Side-chain replacements in an antibody Fv against a plasmid stabilization protein

The target was a plasmid stabilization protein from Flavobacteriaceae.

Target sequence: MVREIIWTNNAEADLNFCFSEFLEHCESLDVTKRIFIEIYNSVSILATNAEIYKLDLLKKNNKGNIRFFEKHSYRISYLIDTKFVYILRIRPSRKEPLEF

Starting Fv, numbered sequentially along each chain: VH: QVQLVESGGGVVRPGRSLRLSCAASGFTIFFYGMNWVRQAPGKGLEWVAYISHIEGDTYYRDSVKGRFTISRDDSKNTLYLQMNSLRTEDTAVYYCARDDQPLRISPYFYITFAVWGLGTTVTVSS VL: DIVMTQSPLSLSVTPGEPASISCRSSQSLVNSNGRNVLDWYLQKPGHSPQLLIYLASNRFSGVPDRFSGSGSGTEYTLKISRVEAEDVGVYYCMQSVQLPPTFGQGTKLEIK

Backbone model:
């Protein structure tokens, strides 16, 4: 089964915010672009392999359909649906998890 | 507070050049497909050029290919349109427009103009 | 290039009454995944265009529910269930199933 990837409004905002924040600290556009290309591309495997990563047990009412993985010390949370995978949030791994 | 603001329009004679700028704020241009769309006086909308997110691949309508160059400067968060060898038929309001496709549905290619700039006017006349 | 043909080109509507605008394409707008790659835009007088409907039937965020889109293949329709004064402007359909993206000629909506 192949699912389509959908970025939520929150995930889009997170991606833009994390890019800007990383760039400010790193001070290298080339490094920042490389890191965030890899983060952006890391979700592609979820179209065919959505269930390979850990359950997000900190999320309210998680029935096995909210999972996460880490890439470059960012935590990417996603929701598995019948036809879609929704990218929910992107946050630095050391930040306190959101309940939504 | 996502915003696109064009500048660089003006009145020029045929055969001259202009460079349009589109300053983006509230988002990082690198992640989006960016477009120029124009509207001749009293006419409809016409797509001009596209630069893809990340890789920056460029595409042009046939009538401007070889004369116009779309580019972006990620460090300034700004889109450009270099217009060379201008003709009277290039007279139009030029809009920049953000394609949200990468952040809507993947892996399919299509373009949706979810964010538009204010427009800048180019007049090419003798 | 895919030719997009709108009808009518001009429309006068009494406030509160419905309006319907059609868009026909010279080729199918269905992509390899079965999606109808057709958008609707509104350009209000003196303003930039704004997105109303994407992928034939999906309302963009903040667009009132009186706007609806339908159709498939080569024939598409935008409906406004009750026209309001703020709906005045020119409506464009656009395909991006293939490059170059192409717009219809526009349909001017006025209040009678």
């Amino acid at each position: 089964m192949v699912r389509e990837i959908i970025w939520t409004n929150n995930a889009e905002a997170d991606l833009n915010f994390c890019f800007s924040e990383f760039l400010e600290h790193c001070e290298s556009l080339d490094v920042t672009k490389r890191i965030f290309i890899e983060i952006y591309n890391s979700v592609s495997i979820l179209a065919t392999n959505a269930e390979i990563y850990k359950l997000d047990l900190l999320k309210k009412n998680n029935k096995g359909n909210i999972r996460f993985f880490e890439k470059h010390s960012y935590r990417i949370s996603y929701l598995i649906d019948t036809k879609f995978v929704y990218i929910l949030r992107i946050r630095p791994s050391r930040k306190e998890p959101l309940e939504f | 507070q996502v915003q696109l603001v064009e500048s660089g329009g003006g009145v020029v004679r045929p055969g001259r050049s202009l460079r349009l700028s589109c300053a983006a704020s509230g988002f990082t241009i690198f992640f989006y497909g960016m477009n120029w769309v124009r509207q001749a006086p009293g006419k409809g909308l016409e797509w001009v050029a596209y630069i893809s997110h990340i890789e920056g691949d460029t595409y042009y309508r046939d009538s401007v290919k070889g004369r116009f160059t779309i580019s972006r400067d990620d460090s300034k968060n700004t889109l450009y349109l270099q217009m060379n060898s201008l003709r009277t038929e290039d007279t139009a309001v030029y809009y920049c427009a953000r394609d949200d496709q990468p952040l809507r549905i993947s892996p399919y290619f299509y373009i949706t103009f979810a964010v538009w700039g204010l427009g800048t006017t180019v007049t090419v006349s003798s | 290039d895919i030719v997009m043909t709108q009808s009518p080109l001009s429309l006068s509507v009494t406030p509160g009454e419905p309006a319907s605008i059609s868009c026909r394409s010279s080729q199918s707008l269905v992509n390899s995944n079965g999606r109808n790659v057709l958008d609707w835009y509104l350009q209000k007088p003196g303003h930039s265009p704004q997105l109303l409907i994407y992928l034939a039937s999906n309302r963009f965020s903040g667009v009132p529910d009186r706007f609806s889109g339908s159709g498939s293949g080569t024939e598409y329709t935008l409906k406004i269930s009750r026209v309001e004064a703020e709906d005045v402007g020119v409506y464009y359909c656009m395909q991006s199933v293939q490059l170059p993206p192409t717009f219809g000629q526009g349909t001017k909506l006025e209040i009678k």

Every structure and effect described here was predicted by computation, and none came from a binding measurement.

1. The first mutant combined heavy F31->L, P102->V and L103->A. In the starting design, which served as the baseline, heavy F31 lay against target L15, F19 and F36, the heavy P102 backbone hydrogen-bonded to target Y40, and heavy L103 touched target W7 and E12. Predicted binding was essentially unchanged, so the baseline stayed. Heavy L31 met target L15 and N16, heavy V102 rested on target Y40, and heavy A103 formed a backbone-to-backbone hydrogen bond with target W7. Heavy S106 also reached target E4, and light R35 reached target F84. These gains may have offset the lost contacts.

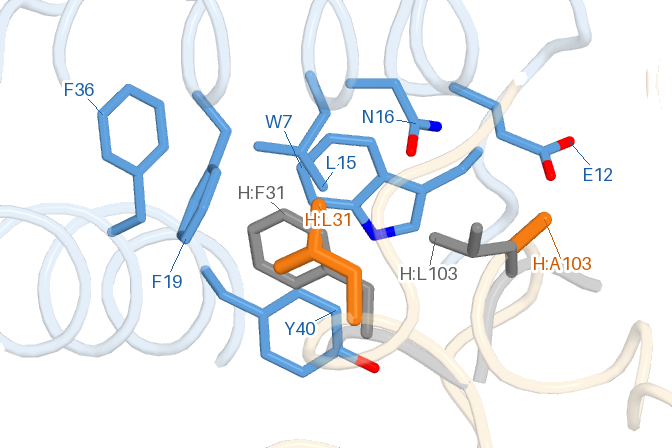
Heavy F31->L and L103->A are shown with old side chains in gray, new ones in orange, and target residues including W7, L15 and F19 in blue. In every panel, a dashed line is a polar contact in that particular model; the text follows the consensus of the predictions, so the two can differ.

2. Heavy L103->T replaced the CDR-H3 leucine that sat against target W7 and E12. The predicted effect was negative, and leucine was retained. Threonine still touched target W7, but the heavy R98 salt bridge to target E12 and the heavy P102 hydrogen bond to target Y40 disappeared. A polar, beta-branched residue probably suited this largely nonpolar spot poorly and unsettled its neighbors.

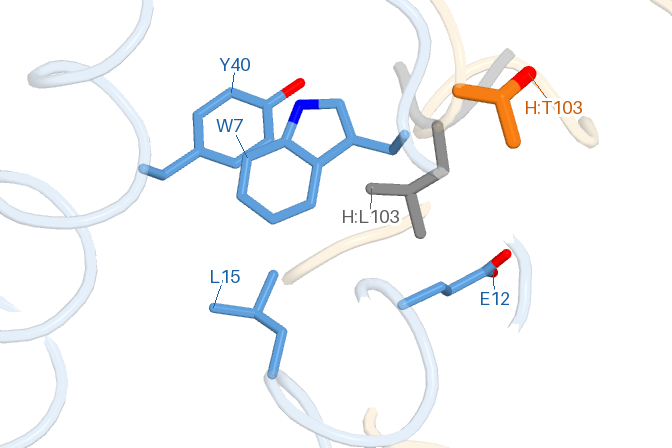
Heavy L103->T is shown beside target W7, E12, L15 and Y40.

3. Heavy F31->L was made alone, removing the CDR-H1 ring that contacted target L15, F19 and F36. The mutant came out level in the prediction and was not adopted. Leucine touched target L15 and N16, suggesting that a smaller hydrophobic side chain could cover this part of the helix adequately.

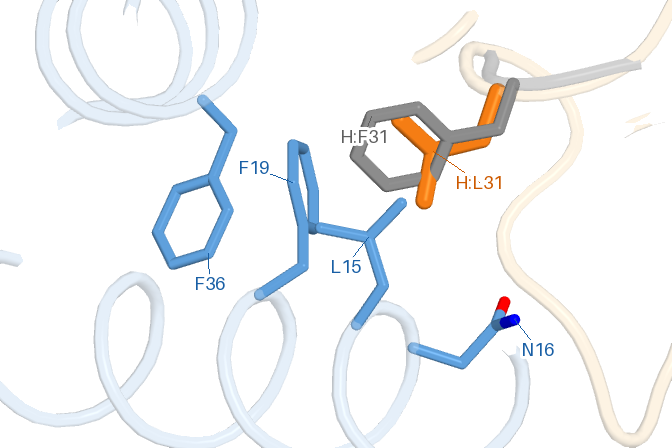
Heavy F31->L appears with target L15, N16, F19 and F36.

4. Heavy S106->L changed a CDR-H3 serine whose backbone paired with that of target I5, in a strand. It made no appreciable difference to predicted binding, and serine stayed. Leucine had no persistent contact with the target. The contacts did not explain why losing the hydrogen bond cost so little.

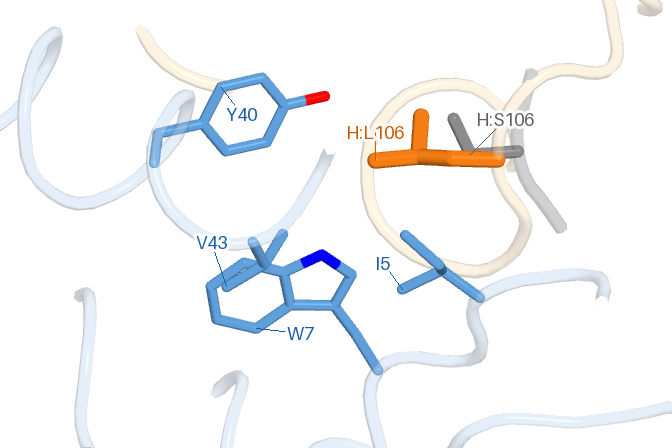
Heavy S106->L is drawn with target I5, W7, Y40 and V43.

5. Heavy F30->S replaced the CDR-H1 phenylalanine lying against target F19, K33 and I37. This was predicted to impair binding severely, and the mutant was discarded. The Fv could no longer be placed reliably on the target. A small hydroxyl-bearing residue presumably could not cover the nonpolar patch formed by a ring, an isoleucine and the hydrocarbon stem of a lysine.

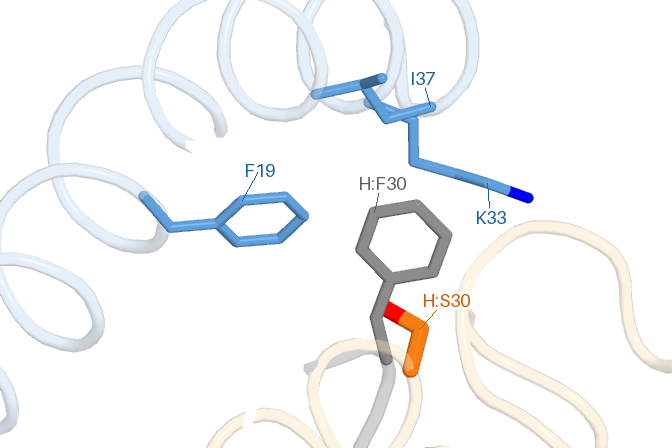
Heavy F30->S is overlaid on the baseline pose near target F19, K33 and I37.

6. Heavy H53->S, I54->W and P102->D were introduced together. All three original residues engaged target Y40, the first two by packing and the proline through a backbone hydrogen bond, while heavy I54 also touched target I37. The mutant came out far behind in the prediction and was dropped. No trustworthy binding arrangement emerged. Lost packing, added bulk or a new charge near the tyrosine could each have contributed, but their effects could not be separated.

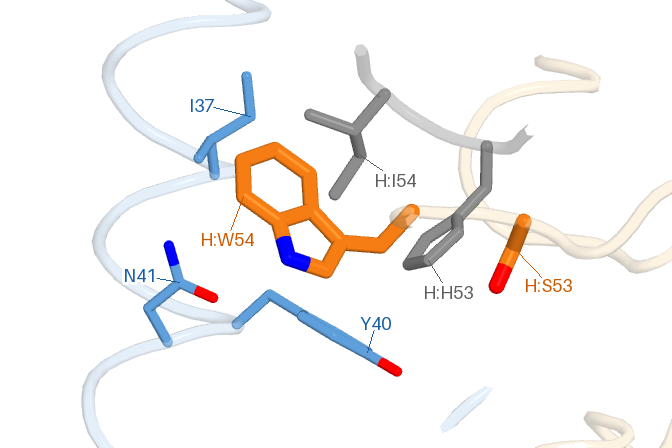
Heavy I54->W and H53->S are shown with target I37, Y40 and N41.

7. Heavy L103->S put serine in place of the leucine contacting target W7 and E12. It was predicted to impair binding, so the baseline stood. Serine only grazed target I5 and I6, and the links from heavy R98 to target E12 and heavy P102 to target Y40 were lost, as with threonine. Polarity may have mattered more than size, since alanine had been tolerated, although only alongside two other replacements.

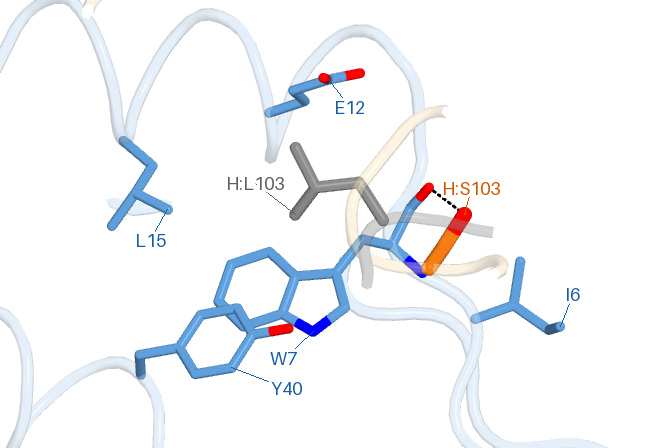
Heavy L103->S appears among target I6, W7, E12, L15 and Y40.

8. Heavy R98->Y exchanged the CDR-H3 arginine that formed a salt bridge with target E12. The prediction put this mutant behind, and arginine was kept. Tyrosine found no stable target contact. Heavy P102 now touched target E12 but lost its hydrogen bond to target Y40, while heavy L103 lost contact with target E12. The likely cost was depriving the glutamate of a positive partner, especially with the acidic heavy D100 nearby.

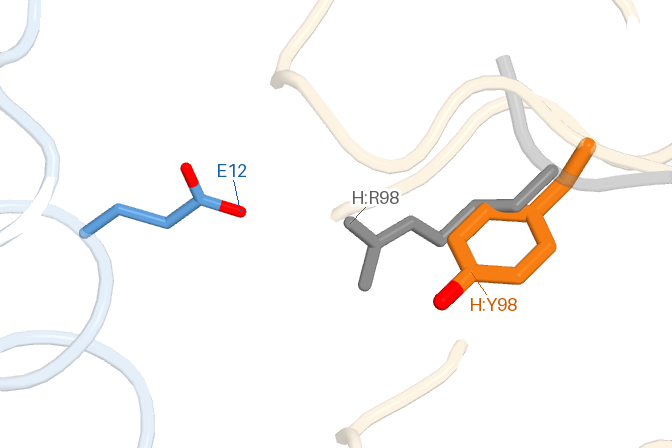
Heavy R98->Y is shown with target E12.

9. Heavy H53->I replaced the CDR-H2 histidine resting on target Y40. The effect on predicted binding was negative, and histidine remained. Isoleucine still touched target Y40, and heavy F31 gained contact with target N16, so the contacts offered no clear explanation. A flat imidazole may simply have fitted the tyrosine ring better than a branched chain.

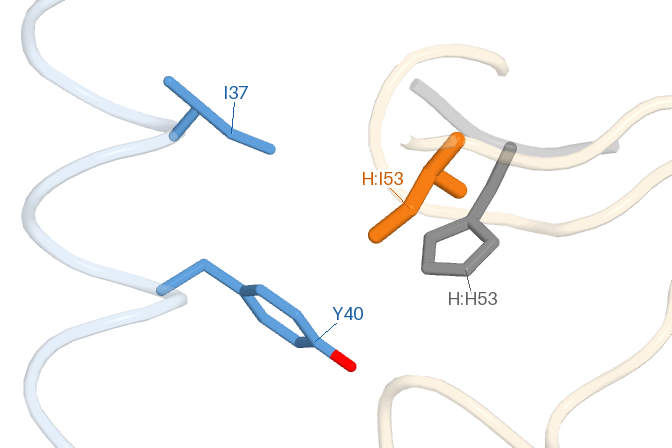
Heavy H53->I is drawn next to target I37 and Y40.

10. Heavy Y32->S shortened a CDR-H1 residue that hydrogen-bonded to target E12 and N16 and also lay against that glutamate. The predicted effect was strongly negative, and the baseline was unchanged. The mutant had no dependable docked position. Serine retained a hydroxyl but probably lacked both the reach for those hydrogen bonds and the ring's packing surface.

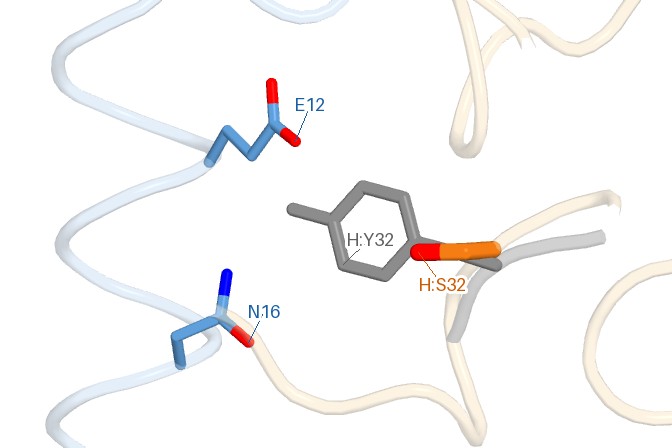
Heavy Y32->S appears with target E12 and N16.

11. Heavy R104->A trimmed a CDR-H3 arginine that only brushed target I5, I6 and W7. The mutant came out behind in the prediction and was set aside. Its placement on the target was uncertain. Such light original contacts did not account for the result, though the arginine may have supported the loop's shape or supplied useful positive charge.

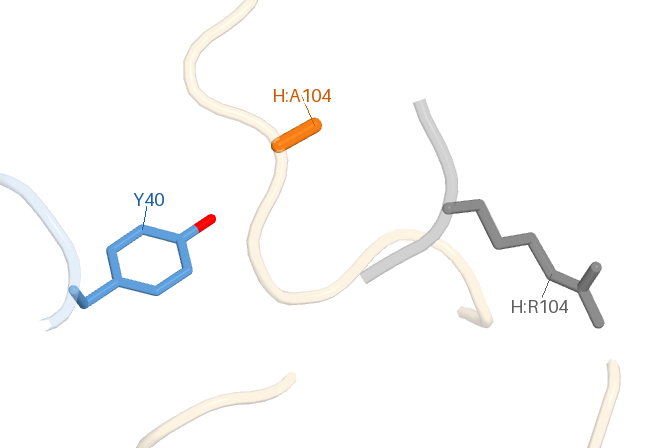
Heavy R104->A is superimposed on the baseline pose with target Y40.

12. Heavy F30->E put glutamate where phenylalanine had met target F19, K33 and I37. Binding was predicted to be greatly impaired, and phenylalanine stayed. The complex could not be modelled with confidence. Glutamate could in principle have paired with target K33, but this result and the serine one suggested that the patch needed hydrophobic cover.

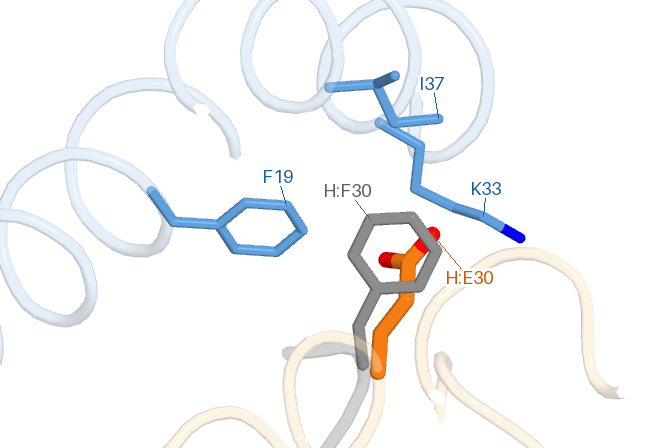
Heavy F30->E is laid onto the baseline pose beside target F19, K33 and I37.

13. Heavy L103->F, P107->N and Y110->R were combined in CDR-H3. The leucine had touched target W7 and E12, whereas the proline and tyrosine had no consistent target contact. The combination was predicted to improve binding and became the baseline. Heavy F103 kept the leucine's partners and added target L15, heavy N107 met target E4, and heavy R110 made no lasting contact. Heavy I105 gained target I6, while heavy F30 lost target F19. Fuller hydrophobic packing and closer contact with the strand were plausible reasons, but no single replacement could be credited.

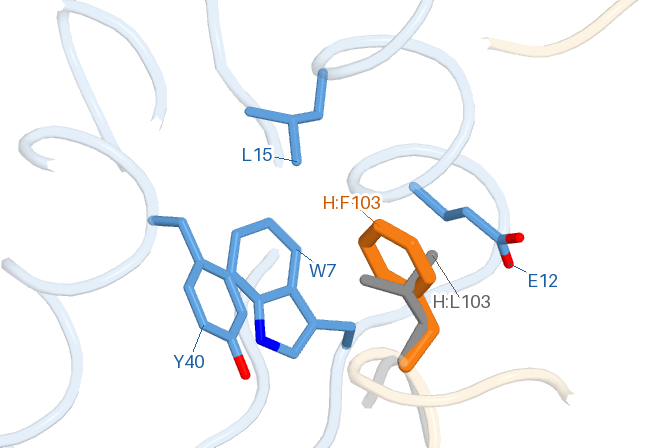
Heavy L103->F is shown among target W7, E12, L15 and Y40.

14. Heavy R98->D, P102->L and I105->V came next. The arginine had formed the salt bridge with target E12, the proline now only skimmed target W7 and Y40, and the isoleucine lay on target E4 and I6. The predicted effect was negative, and none was kept. Heavy D98 had no stable contact and heavy V105 held only target I6, though heavy L102 gained packing and a backbone hydrogen bond with target Y40. Heavy F30, F31 and D74 added packing against target F19, N16 and K33, respectively. The charge reversal may have outweighed these gains, consistent with mutant 8, but it was not tested alone.

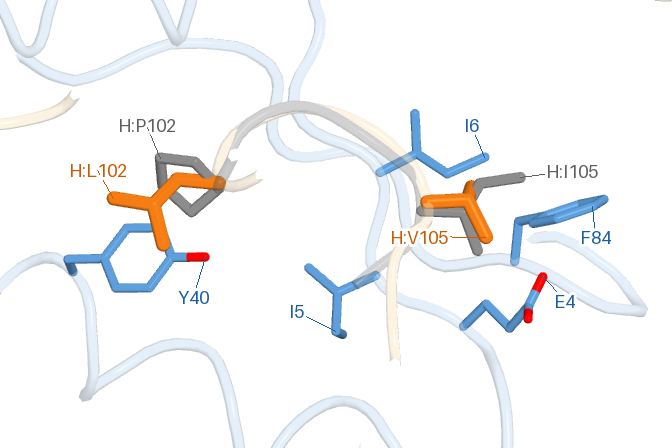
Heavy I105->V and P102->L appear with target E4, I5, I6, Y40 and F84.

15. Heavy F31->L was made on the baseline from mutant 13, where the ring still contacted target L15, F19 and F36. It came out ahead in the prediction and was carried forward. Leucine touched only target L15, so the contacts did not explain the gain. Because the same replacement had been neutral earlier, its value apparently depended on the altered CDR-H3. Perhaps it left more room for heavy F103, which also reached target L15.

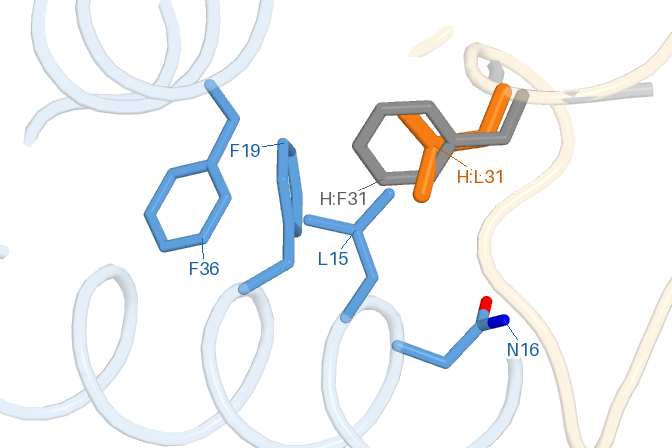
Heavy F31->L is drawn beside target L15, N16, F19 and F36.

16. Heavy F103->L and N107->P restored two starting residues, accompanied by heavy I111->M. In this baseline, heavy F103 paired its backbone with target W7 and nestled against target W7, E12, L15 and Y40. Heavy N107 lightly touched target R3 and E4, and heavy I111 had no regular contact. The set was predicted to impair binding and was dropped. Leucine kept target W7, including a hydrogen bond, and E12, but lost L15 and Y40. Neither proline nor methionine engaged the target. Heavy I105 gained packing on target I5, while heavy S106 lost its backbone bond there. Reduced packing and disturbed strand pairing may both have contributed.

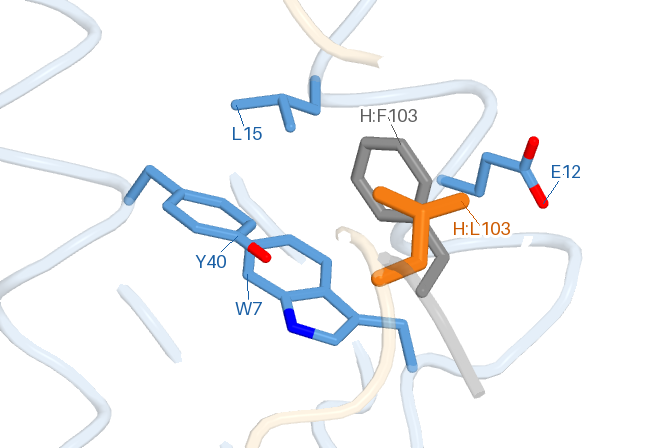
Heavy F103->L is shown with target W7, E12, L15 and Y40.

17. Heavy F103->W enlarged the ring that sat among target W7, E12, L15 and Y40. This mutant came out behind in the prediction, leaving phenylalanine in place. Tryptophan kept the same partners and the backbone hydrogen bond with target W7, so no lost contact explained the outcome. The larger indole may have crowded the site or placed its polar NH unfavorably.

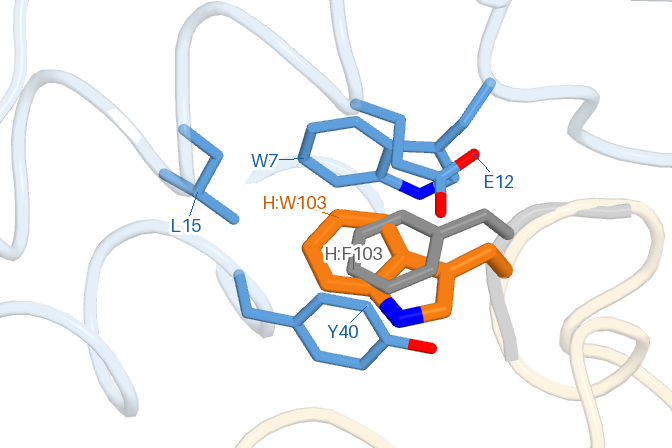
Heavy F103->W appears beside target W7, E12, L15 and Y40.

18. Heavy T28->I replaced a CDR-H1 threonine that touched target F19 and hydrogen-bonded through its backbone to target N16. The predicted effect was positive, and isoleucine joined the baseline. It preserved both interactions and added packing against target N16. Exchanging the hydroxyl for an ethyl group probably covered more of the helix while retaining the beta-branched shape.

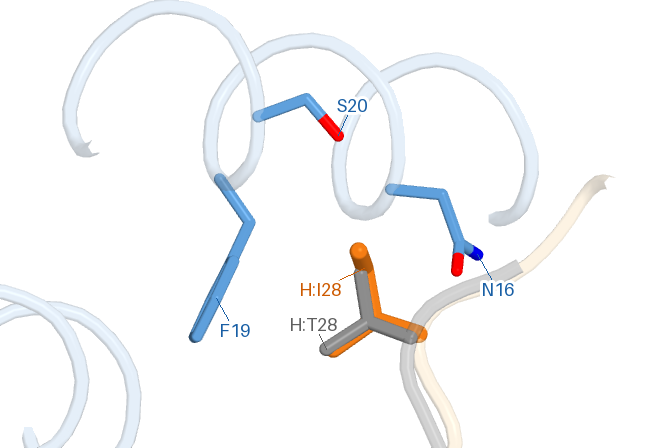
Heavy T28->I is drawn with target N16, F19 and S20.

Mutant 18 was the best design overall and came out far ahead of the start in the prediction. It carried heavy T28->I, F31->L, L103->F, P107->N and Y110->R, with the light chain unchanged.

Final Fv: VH: QVQLVESGGGVVRPGRSLRLSCAASGFIIFLYGMNWVRQAPGKGLEWVAYISHIEGDTYYRDSVKGRFTISRDDSKNTLYLQMNSLRTEDTAVYYCARDDQPFRISNYFRITFAVWGLGTTVTVSS VL: DIVMTQSPLSLSVTPGEPASISCRSSQSLVNSNGRNVLDWYLQKPGHSPQLLIYLASNRFSGVPDRFSGSGSGTEYTLKISRVEAEDVGVYYCMQSVQLPPTFGQGTKLEIK

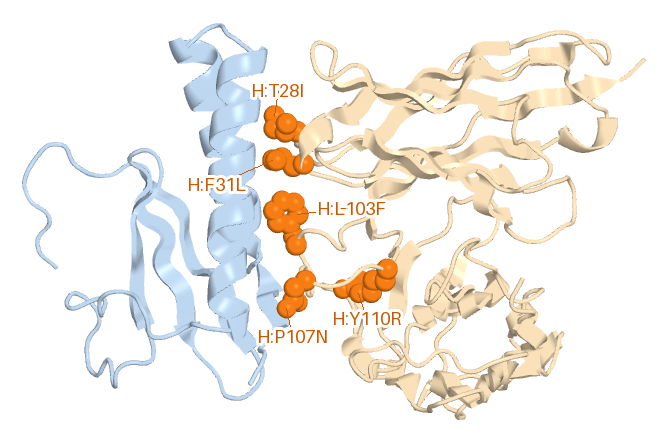
The final complex is shown with the target in pale blue, the binder in pale orange and the side chains that differ from the start as orange spheres.

Along the target's helices, the predictions favored hydrophobic cover: isoleucine at heavy 28 against target N16 and F19, phenylalanine at heavy 30 against target F19, K33 and I37, and, with the revised CDR-H3, leucine at heavy 31 against target L15. Heavy H53 and I54 covered target Y40. Phenylalanine at heavy 103 appeared to suit the site between target W7, E12, L15 and Y40, although its advantage over leucine was never isolated.

Around target E12, they favored hydrogen-bond donors and positive charge, supplied by heavy Y32, R98 and R104. In the final model, heavy R104 formed a salt bridge with that glutamate and hydrogen-bonded to target N9 and the W7 backbone. Heavy I105, S106 and N107 hydrogen-bonded to the target strand at I5. Salt bridges from light R35 to target E4 and heavy D74 to target K33 were also present, but were never tested by replacement.

The predictions argued most strongly against serine or glutamate at heavy 30, serine at heavy 32, and the triple replacement around target Y40 in mutant 6. They also disfavored isoleucine at heavy 53, a small polar residue or tryptophan at heavy 103, and giving up the arginine at heavy 98 or 104.